How can a small helical protein grip a surface that is partly greasy and partly charged? This site on HoxW, a protein from Chloroflexota, sets nonpolar side chains beside acidic and basic ones, so a binder must cover the former without burying the latter unpaired. All structures and binding effects here are model predictions, and experiments might show otherwise.

The target sequence: MGPTVLVIGIGNTLRRDDGAGWLFAAALAERLQQAGATVHLLLQQQLTPELAIDAVEMAPDQIIFVDASLDVEETALTEVTPSIEAPVLDHRLDAAALLTLMRRLYAVQARSWLVQTPARDLGHGEGLSEKAQEGLRSVPAIAALLIGEG

The starting minibinder, 65 residues long: MMTPEELRAEIARLEREGRAIFERFIRALAEEDGPDVAYLIELMHEARRVNREAERLQRILARLS

Backbone model:
């Protein structure tokens, strides 16, 4: 009936604002579900190649990566495009690299998006700074944009 | 049957195994003659199995603490 959406939250709730990626992802998934999407939610500390297998099995129409970022003042939404060569050489995997693996190895056709929500404090412990909490208030607006893209 | 200490040790072993598989994946991806796709997929499945077992043990450990 409605679209299938895979939401992947990246973060660590024991590192203060780094938990915002997980919290934002969970709230976003709930709103997309309420809007009629079939939503799968994965919460990860980092992206790994084998996530491509889980993603393929879910057969998503869209994949949404959610990460906390020290580099944004407001929550940002950008489209992810495949990139074969970039960050695999640094022994890390980002959303573009994972999308490339999914497309090249499994022919996944889903459009992909990266949500970056503000972080300022990545110290040990739980709880979000005021800036990270402000970022979470953007969930409804981001959900509305993603529903419009659908 | 497993104590919390034994669970922590086995989880650590599985995490080391997962890191080793990731390193093999990166080396295989960088092969001069192009990556062996079948081998890459094999490594991805093995990594998935290892991660799922570690997660299962972590859930058991959480219930015991």
């Amino acid at each position: 009936m409605g679209p299938t959406v895979l939401v992947i939250g990246i973060g660590n709730t024991l590192r203060r604002d780094d938990g915002a990626g997980w919290l934002f992802a969970a709230a976003l998934a709930e709103r997309l579900q309420q809007a009629g999407a079939t939503v799968h939610l994965l919460l990860q500390q980092q992206l790994t190649p084998e996530l491509a297998i889980d993603a393929v099995e879910m057969a998503p129409d869209q994949i949404i990566f959610v990460d906390a970022s020290l580099d944004v003042e407001e929550t940002a939404l950008t489209e992810v495009t495949p990139s074969i060569e970039a960050p695999v050489l640094d022994h890390r995997l980002d959303a573009a690299a994972l999308l490339t693996l999914m497309r090249r190895l499994y022919a996944v056709q889903a459009r992909s998006w990266l949500v970056q929500t503000p972080a300022r404090d990545l110290g040990h412990g739980e709880g979000l700074s005021e800036k990270a909490q402000e970022g979470l208030r953007s969930v409804p607006a981001i959900a509305a944009l993603l529903i419009g893209e659908g | 049957m497993m104590t919390p200490e034994e669970l922590r040790a086995e989880i650590a072993r599985l995490e080391r195994e997962g890191r080793a598989i990731f390193e093999r994946f990166i080396r295989a991806l960088a092969e001069e003659d192009g990556p062996d796709v079948a081998y890459l997929i094999e490594l991805m499945h093995e990594a998935r199995r290892v991660n799922r077992e570690a997660e299962r043990l972590q859930r058991i450990l959480a219930r015991l603490s």

Every change is made to the binder. Each variant is built from, and compared with, the best design so far, called the parent.

Does F22V tend to improve or spoil binding? It is predicted to spoil it. In the parent, F22 on the first helix rests against target P49 and H91. The variant cannot be placed reliably, but a plausible reading is that valine is too short to span those rings.

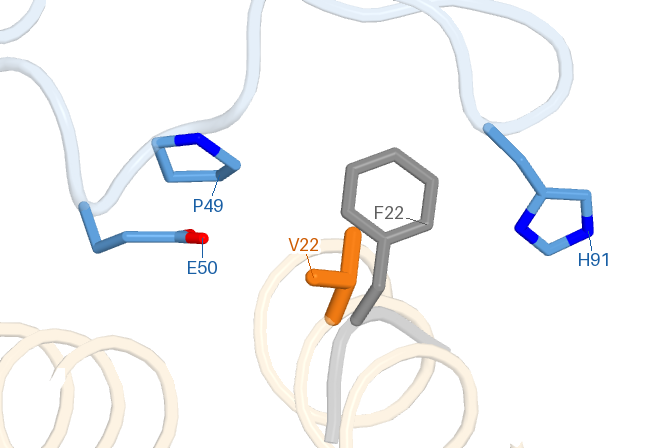
F22V near target P49, E50 and H91, with the old side chain gray, the new one orange and target residues blue. Each close-up shows one of several predicted models, with close polar atoms joined by dashes; a bond that most other predictions lack is treated as absent in the text.

Which binds more tightly, A47Q+R52F or the parent? The parent is predicted to, by a wide margin. On its second helix, A47 touches target E50 and R52 forms a salt bridge with target D54. Phenylalanine cannot pair with an acid, but with both changes made together and the binding geometry uncertain, neither can be singled out.

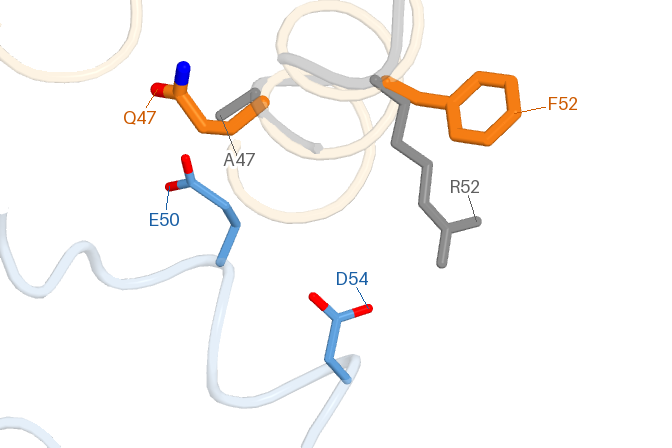
A47Q+R52F laid onto the parent's pose, near target E50 and D54.

Should we keep F22V+H45Y, cut it, or be indifferent? Cut it: predicted binding is much worse, and no dependable pose emerges. Besides removing the F22 ring, this variant replaces H45, which lies against target I53. Since F22V alone costs less, the larger tyrosine probably adds harm.

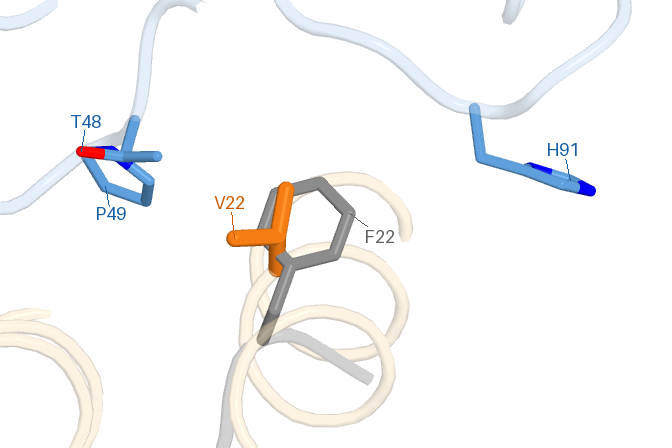
The F22V change beside target T48, P49 and H91.

In which direction does P4A move binding? In neither, by prediction. Position 4, near the beginning of the first helix, makes no lasting target contact as proline or alanine. Binder I26 picks up a contact with target V88, to no evident benefit.

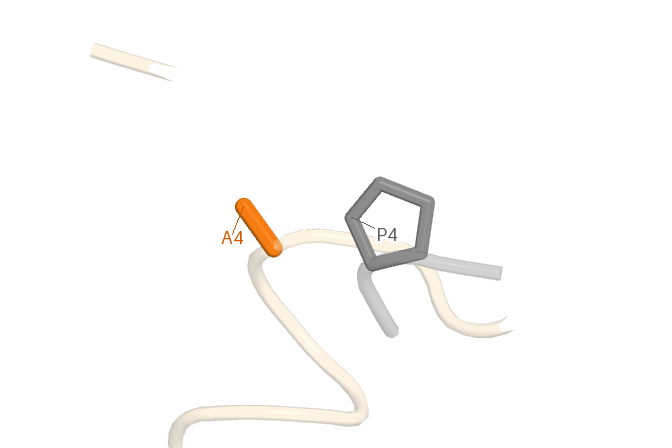
P4A, with no target residue close enough to draw.

How does V37E alter recognition of the target? Predicted recognition improves. V37, early in the second helix, leans on target L105. Glutamate preserves that contact and adds a salt bridge to target R104. It probably suits this spot because its carbon stem can lie along the leucine while its tip meets the positive charge. The V37E variant becomes the parent.

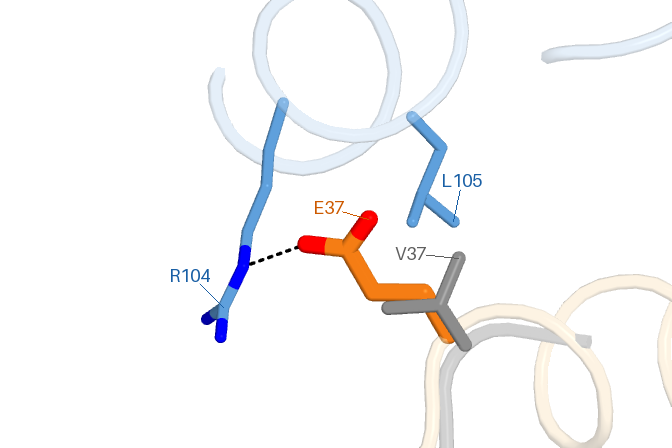
V37E beside target R104 and L105.

Is A47R+R52W likely to gain or lose affinity? It is predicted to lose it. R47 keeps alanine's contact with target E50 and adds a salt bridge, while W52 gives up the bridge to target D54 and finds no steady partner. Elsewhere, binder L40 meets target L105 and binder N51 hydrogen-bonds to E50, but binder E23 loses its hydrogen bond to target H91. The losses apparently outweigh the gains, though neither change is isolated.

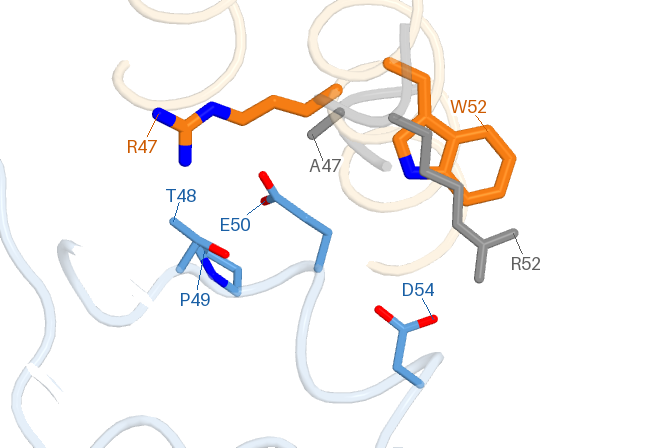
A47R+R52W near target T48, P49, E50 and D54.

Would F22H+R48I help or hurt binding? It is predicted to hurt badly, leaving the binder's placement unclear. The parent's R48 lies along target E50 and I53 and pairs with the acids D54 and E57, which isoleucine cannot do. Histidine also puts a smaller, more polar ring where F22 meets target P49 and H91. Either change could be responsible, or both.

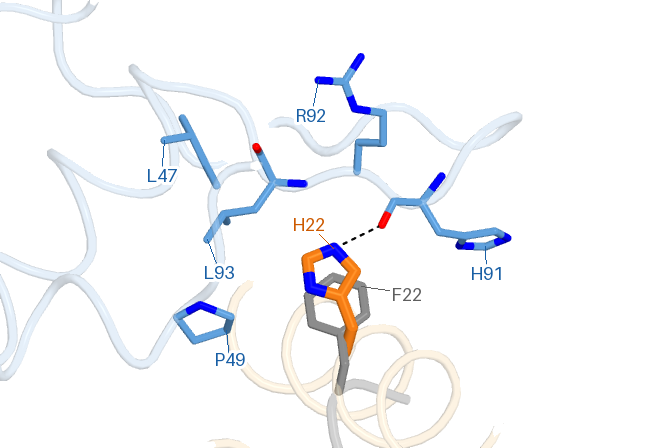
The F22H change among target L47, P49, H91, R92 and L93.

Between A47L and the parent, which holds the target more tightly? Neither; they look equivalent in the prediction. Leucine keeps the contact with target E50 and extends to target P49. Binder N51 gains a hydrogen bond to E50 while binder E23 loses its bond to target H91, so the effects may cancel. The parent retains A47.

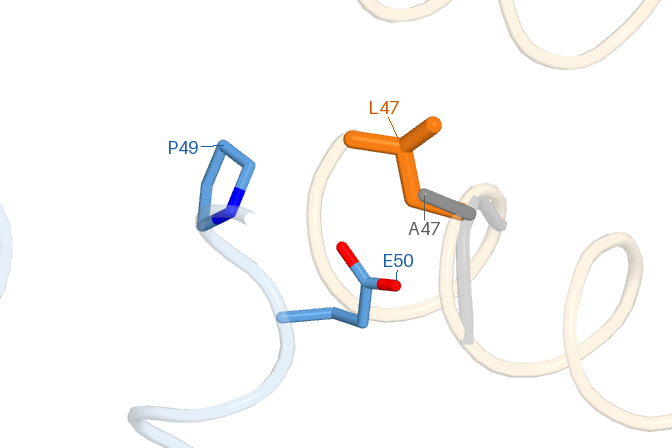
A47L beside target P49 and E50.

What is the call on F22M+M44T? Cut it, as predicted binding falls steeply and the pose becomes unreliable. In the parent, M44 nestles among target P49, E50, I53, L105 and Y106. Short, polar threonine seems ill suited to that mostly greasy hollow, and methionine at 22 lacks phenylalanine's flat face. Their separate costs are unknown.

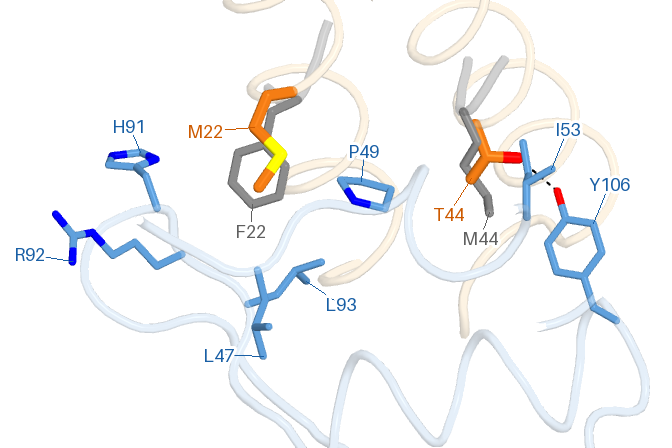
F22M+M44T near target P49, I53, H91, L93 and Y106.

Does F25S send binding up or down? Sharply down, by prediction. F25 on the first helix covers target P49 and L101, whereas serine only grazes P49. The binder shifts, and its F22 and E23 leave target H91 while its M44 leaves target Y106. New links form, from binder R19 to target D94 and the V88 backbone and from F22 to target A97, but do not compensate. The F25 ring appears to seat the wider interface.

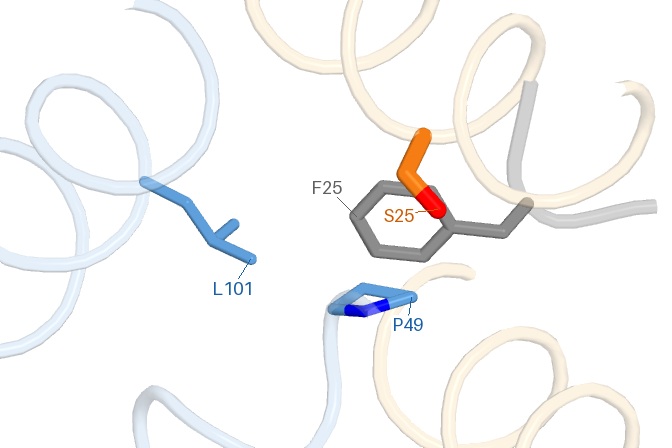
F25S beside target P49 and L101.

What does I26V+R48M do to recognition? Predicted recognition becomes far worse, with no trustworthy pose. The parent's I26 has no steady hold on the target. Methionine can mimic the stem of R48, but not its salt bridges to target D54 and E57. The missing charge is the likelier cause, although I26V is not tested alone.

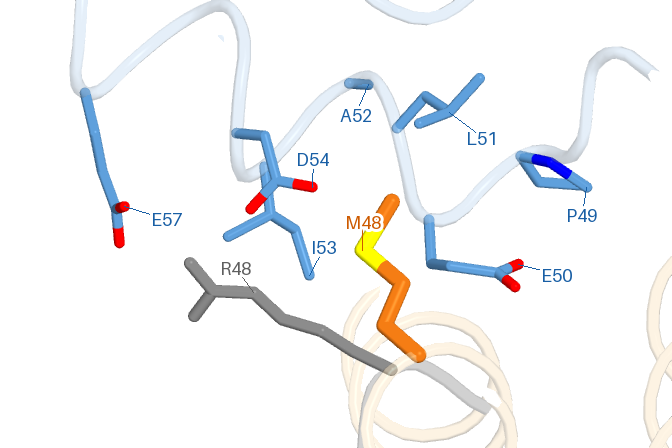
The R48M change laid onto the parent's pose, near target E50, I53, D54 and E57.

Should we expect I41W to raise or lower affinity? Expect a large loss. I41 on the second helix just brushes target L105 and Y106. Tryptophan presses against target I53, V56 and Y106, but binder M44 loses touch with L105. The bulky ring may crowd a neighbour that already fits well.

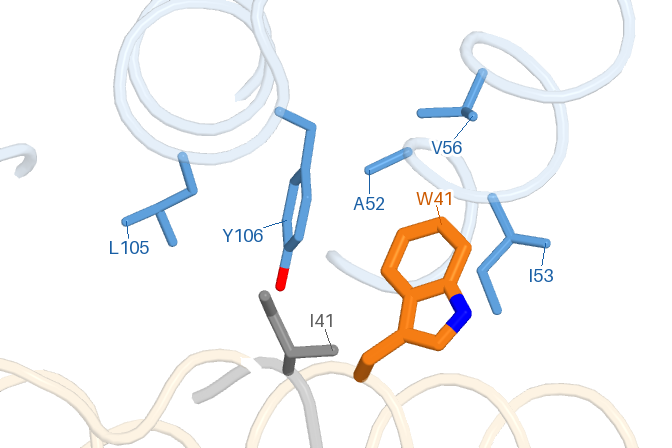
I41W among target A52, I53, V56, L105 and Y106.

Does F22I+E23Q tend to strengthen or weaken binding? It is predicted to weaken it. Isoleucine still meets target P49 but no longer H91, and glutamine loses both the hydrogen bond and the close contact that E23 makes with H91. Letting go of that target loop probably explains the decline, though the changes cannot be separated.

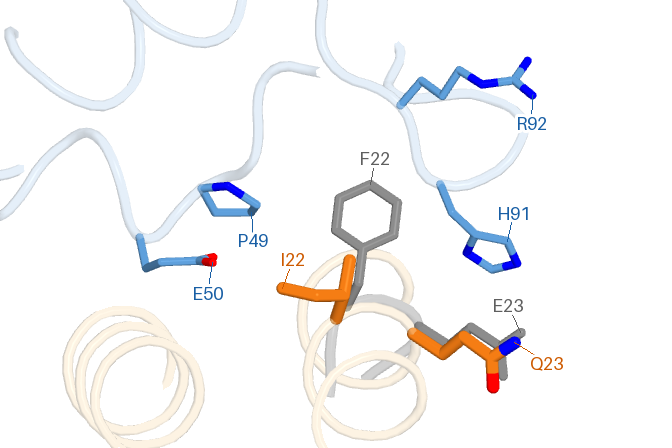
F22I+E23Q near target P49, E50, H91 and R92.

Which is the tighter binder, I41V or the parent? They are predicted to be about equal. Valine settles against target L105, where isoleucine only skims L105 and Y106. Unlike tryptophan, a small branched side chain seems to fit without disturbing its neighbours. The parent keeps I41.

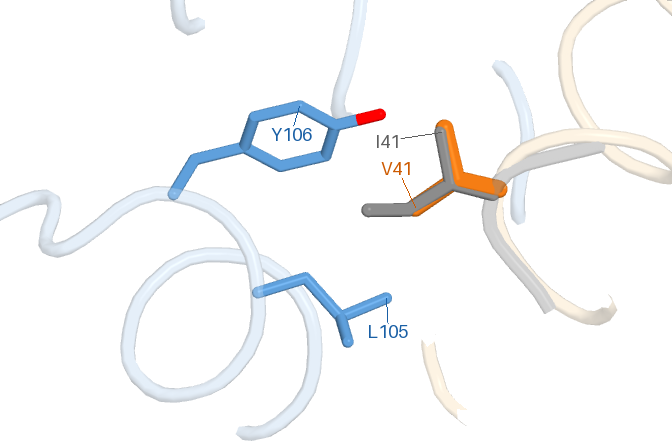
I41V beside target L105 and Y106.

Is R49P+N51R one to keep, cut or shrug at? Keep it: predicted binding improves. Binder N51 hardly reaches target E50, whereas R51 lies against it and forms salt bridges with E50 and D54. Binder E55 also gains a hydrogen bond to target Q44. Binder position 49 has no steady contact before or after, and proline usually strains a helix. Charge pairing is the natural explanation, but neither change is tried alone, and both pass into the new parent.

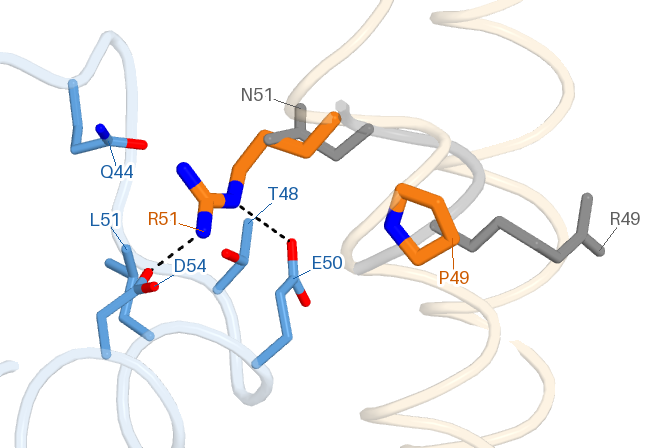
R49P+N51R near target Q44, T48, E50, L51 and D54.

Which way does binding go with R52F? Upward, by prediction. In this parent, R52 no longer has a steady target contact. Phenylalanine only brushes target D54, and binder R51 stops lying against target E50 while keeping its salt bridges. These contacts do not explain the gain. With R51 now pairing with D54, R52 may have become dispensable, unlike in the earlier variants that replaced it alongside A47. R52F is carried forward.

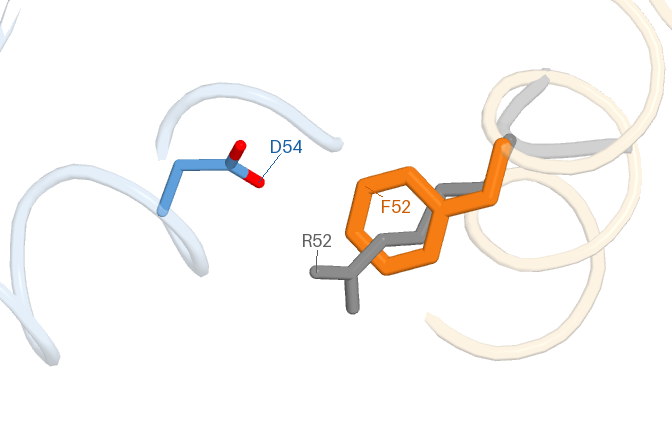
R52F beside target D54.

How does Y39R+A47L affect recognition? Predicted recognition is essentially unchanged, so the parent stays. Neither tyrosine nor arginine at binder position 39 engages the target steadily. Leucine at 47 again adds target P49 to the E50 contact, with no clear reward.

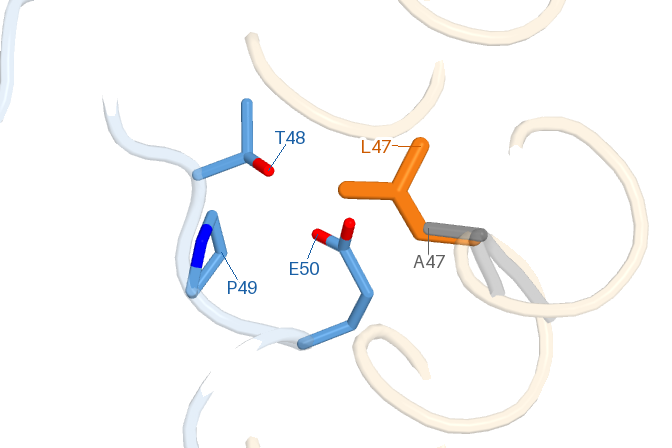
The A47L change near target T48, P49 and E50.

Is A47L+I60E likely to gain or lose affinity? Neither; predicted affinity holds, and the parent stays. L47 touches target P49 and E50 as before, while position 60, late in the second helix, has no lasting contact in either form. Binder R51 settles back against E50 and binder M44 loses target I53, perhaps an even trade.

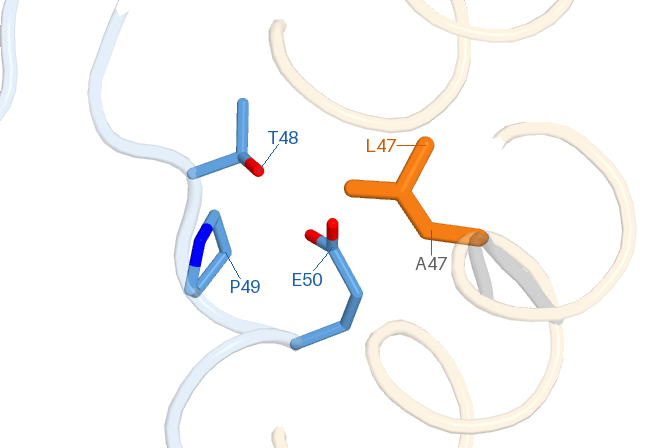
A47L, from A47L+I60E, beside target T48, P49 and E50.

The best design overall carries V37E+R49P+N51R+R52F. It is predicted to bind far better than the starting design, with a confidently modelled interface.

Its sequence: MMTPEELRAEIARLEREGRAIFERFIRALAEEDGPDEAYLIELMHEARPVRFEAERLQRILARLS

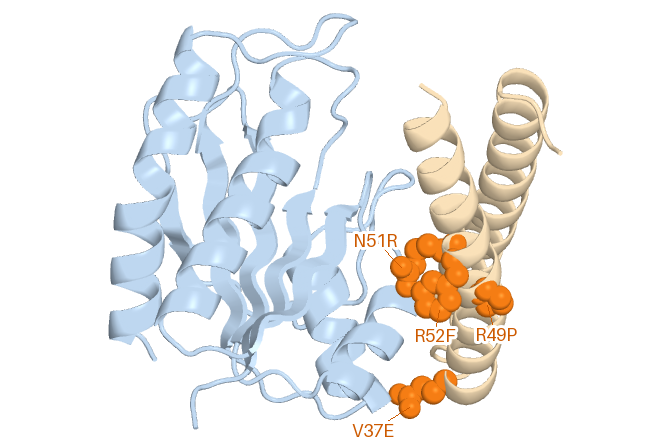
The final complex, with the target pale blue, the binder pale orange and side chains that differ from the start as orange spheres.

So what does this target want from a binder? The predictions favor a nonpolar centre built around target P49. Binder F22 spans P49 and the loop residues H91, R92 and L93, F25 covers P49 and L101, and the long, flexible M44 reaches I53, L105 and Y106. Nearby, binder L29 touches target P87 and binder H45 rests on I53.

Around that centre, the predictions favor complementary charges and hydrogen bonds: glutamate at 37 for target R104, arginines at 48 and 51 for the acidic patch of E50, D54 and E57, and glutamates at 23 and 55 for target H91 and Q44. Phenylalanine at 52 is favored in the design that already has R51, for unclear reasons. Alanine and leucine serve equally at 47, as do isoleucine and valine at 41.

The predictions argue against shrinking F22 or F25, or putting tryptophan at 41. With less certainty, because these changes come in pairs, they also discourage shortening M44, enlarging H45 or removing the charge of R48.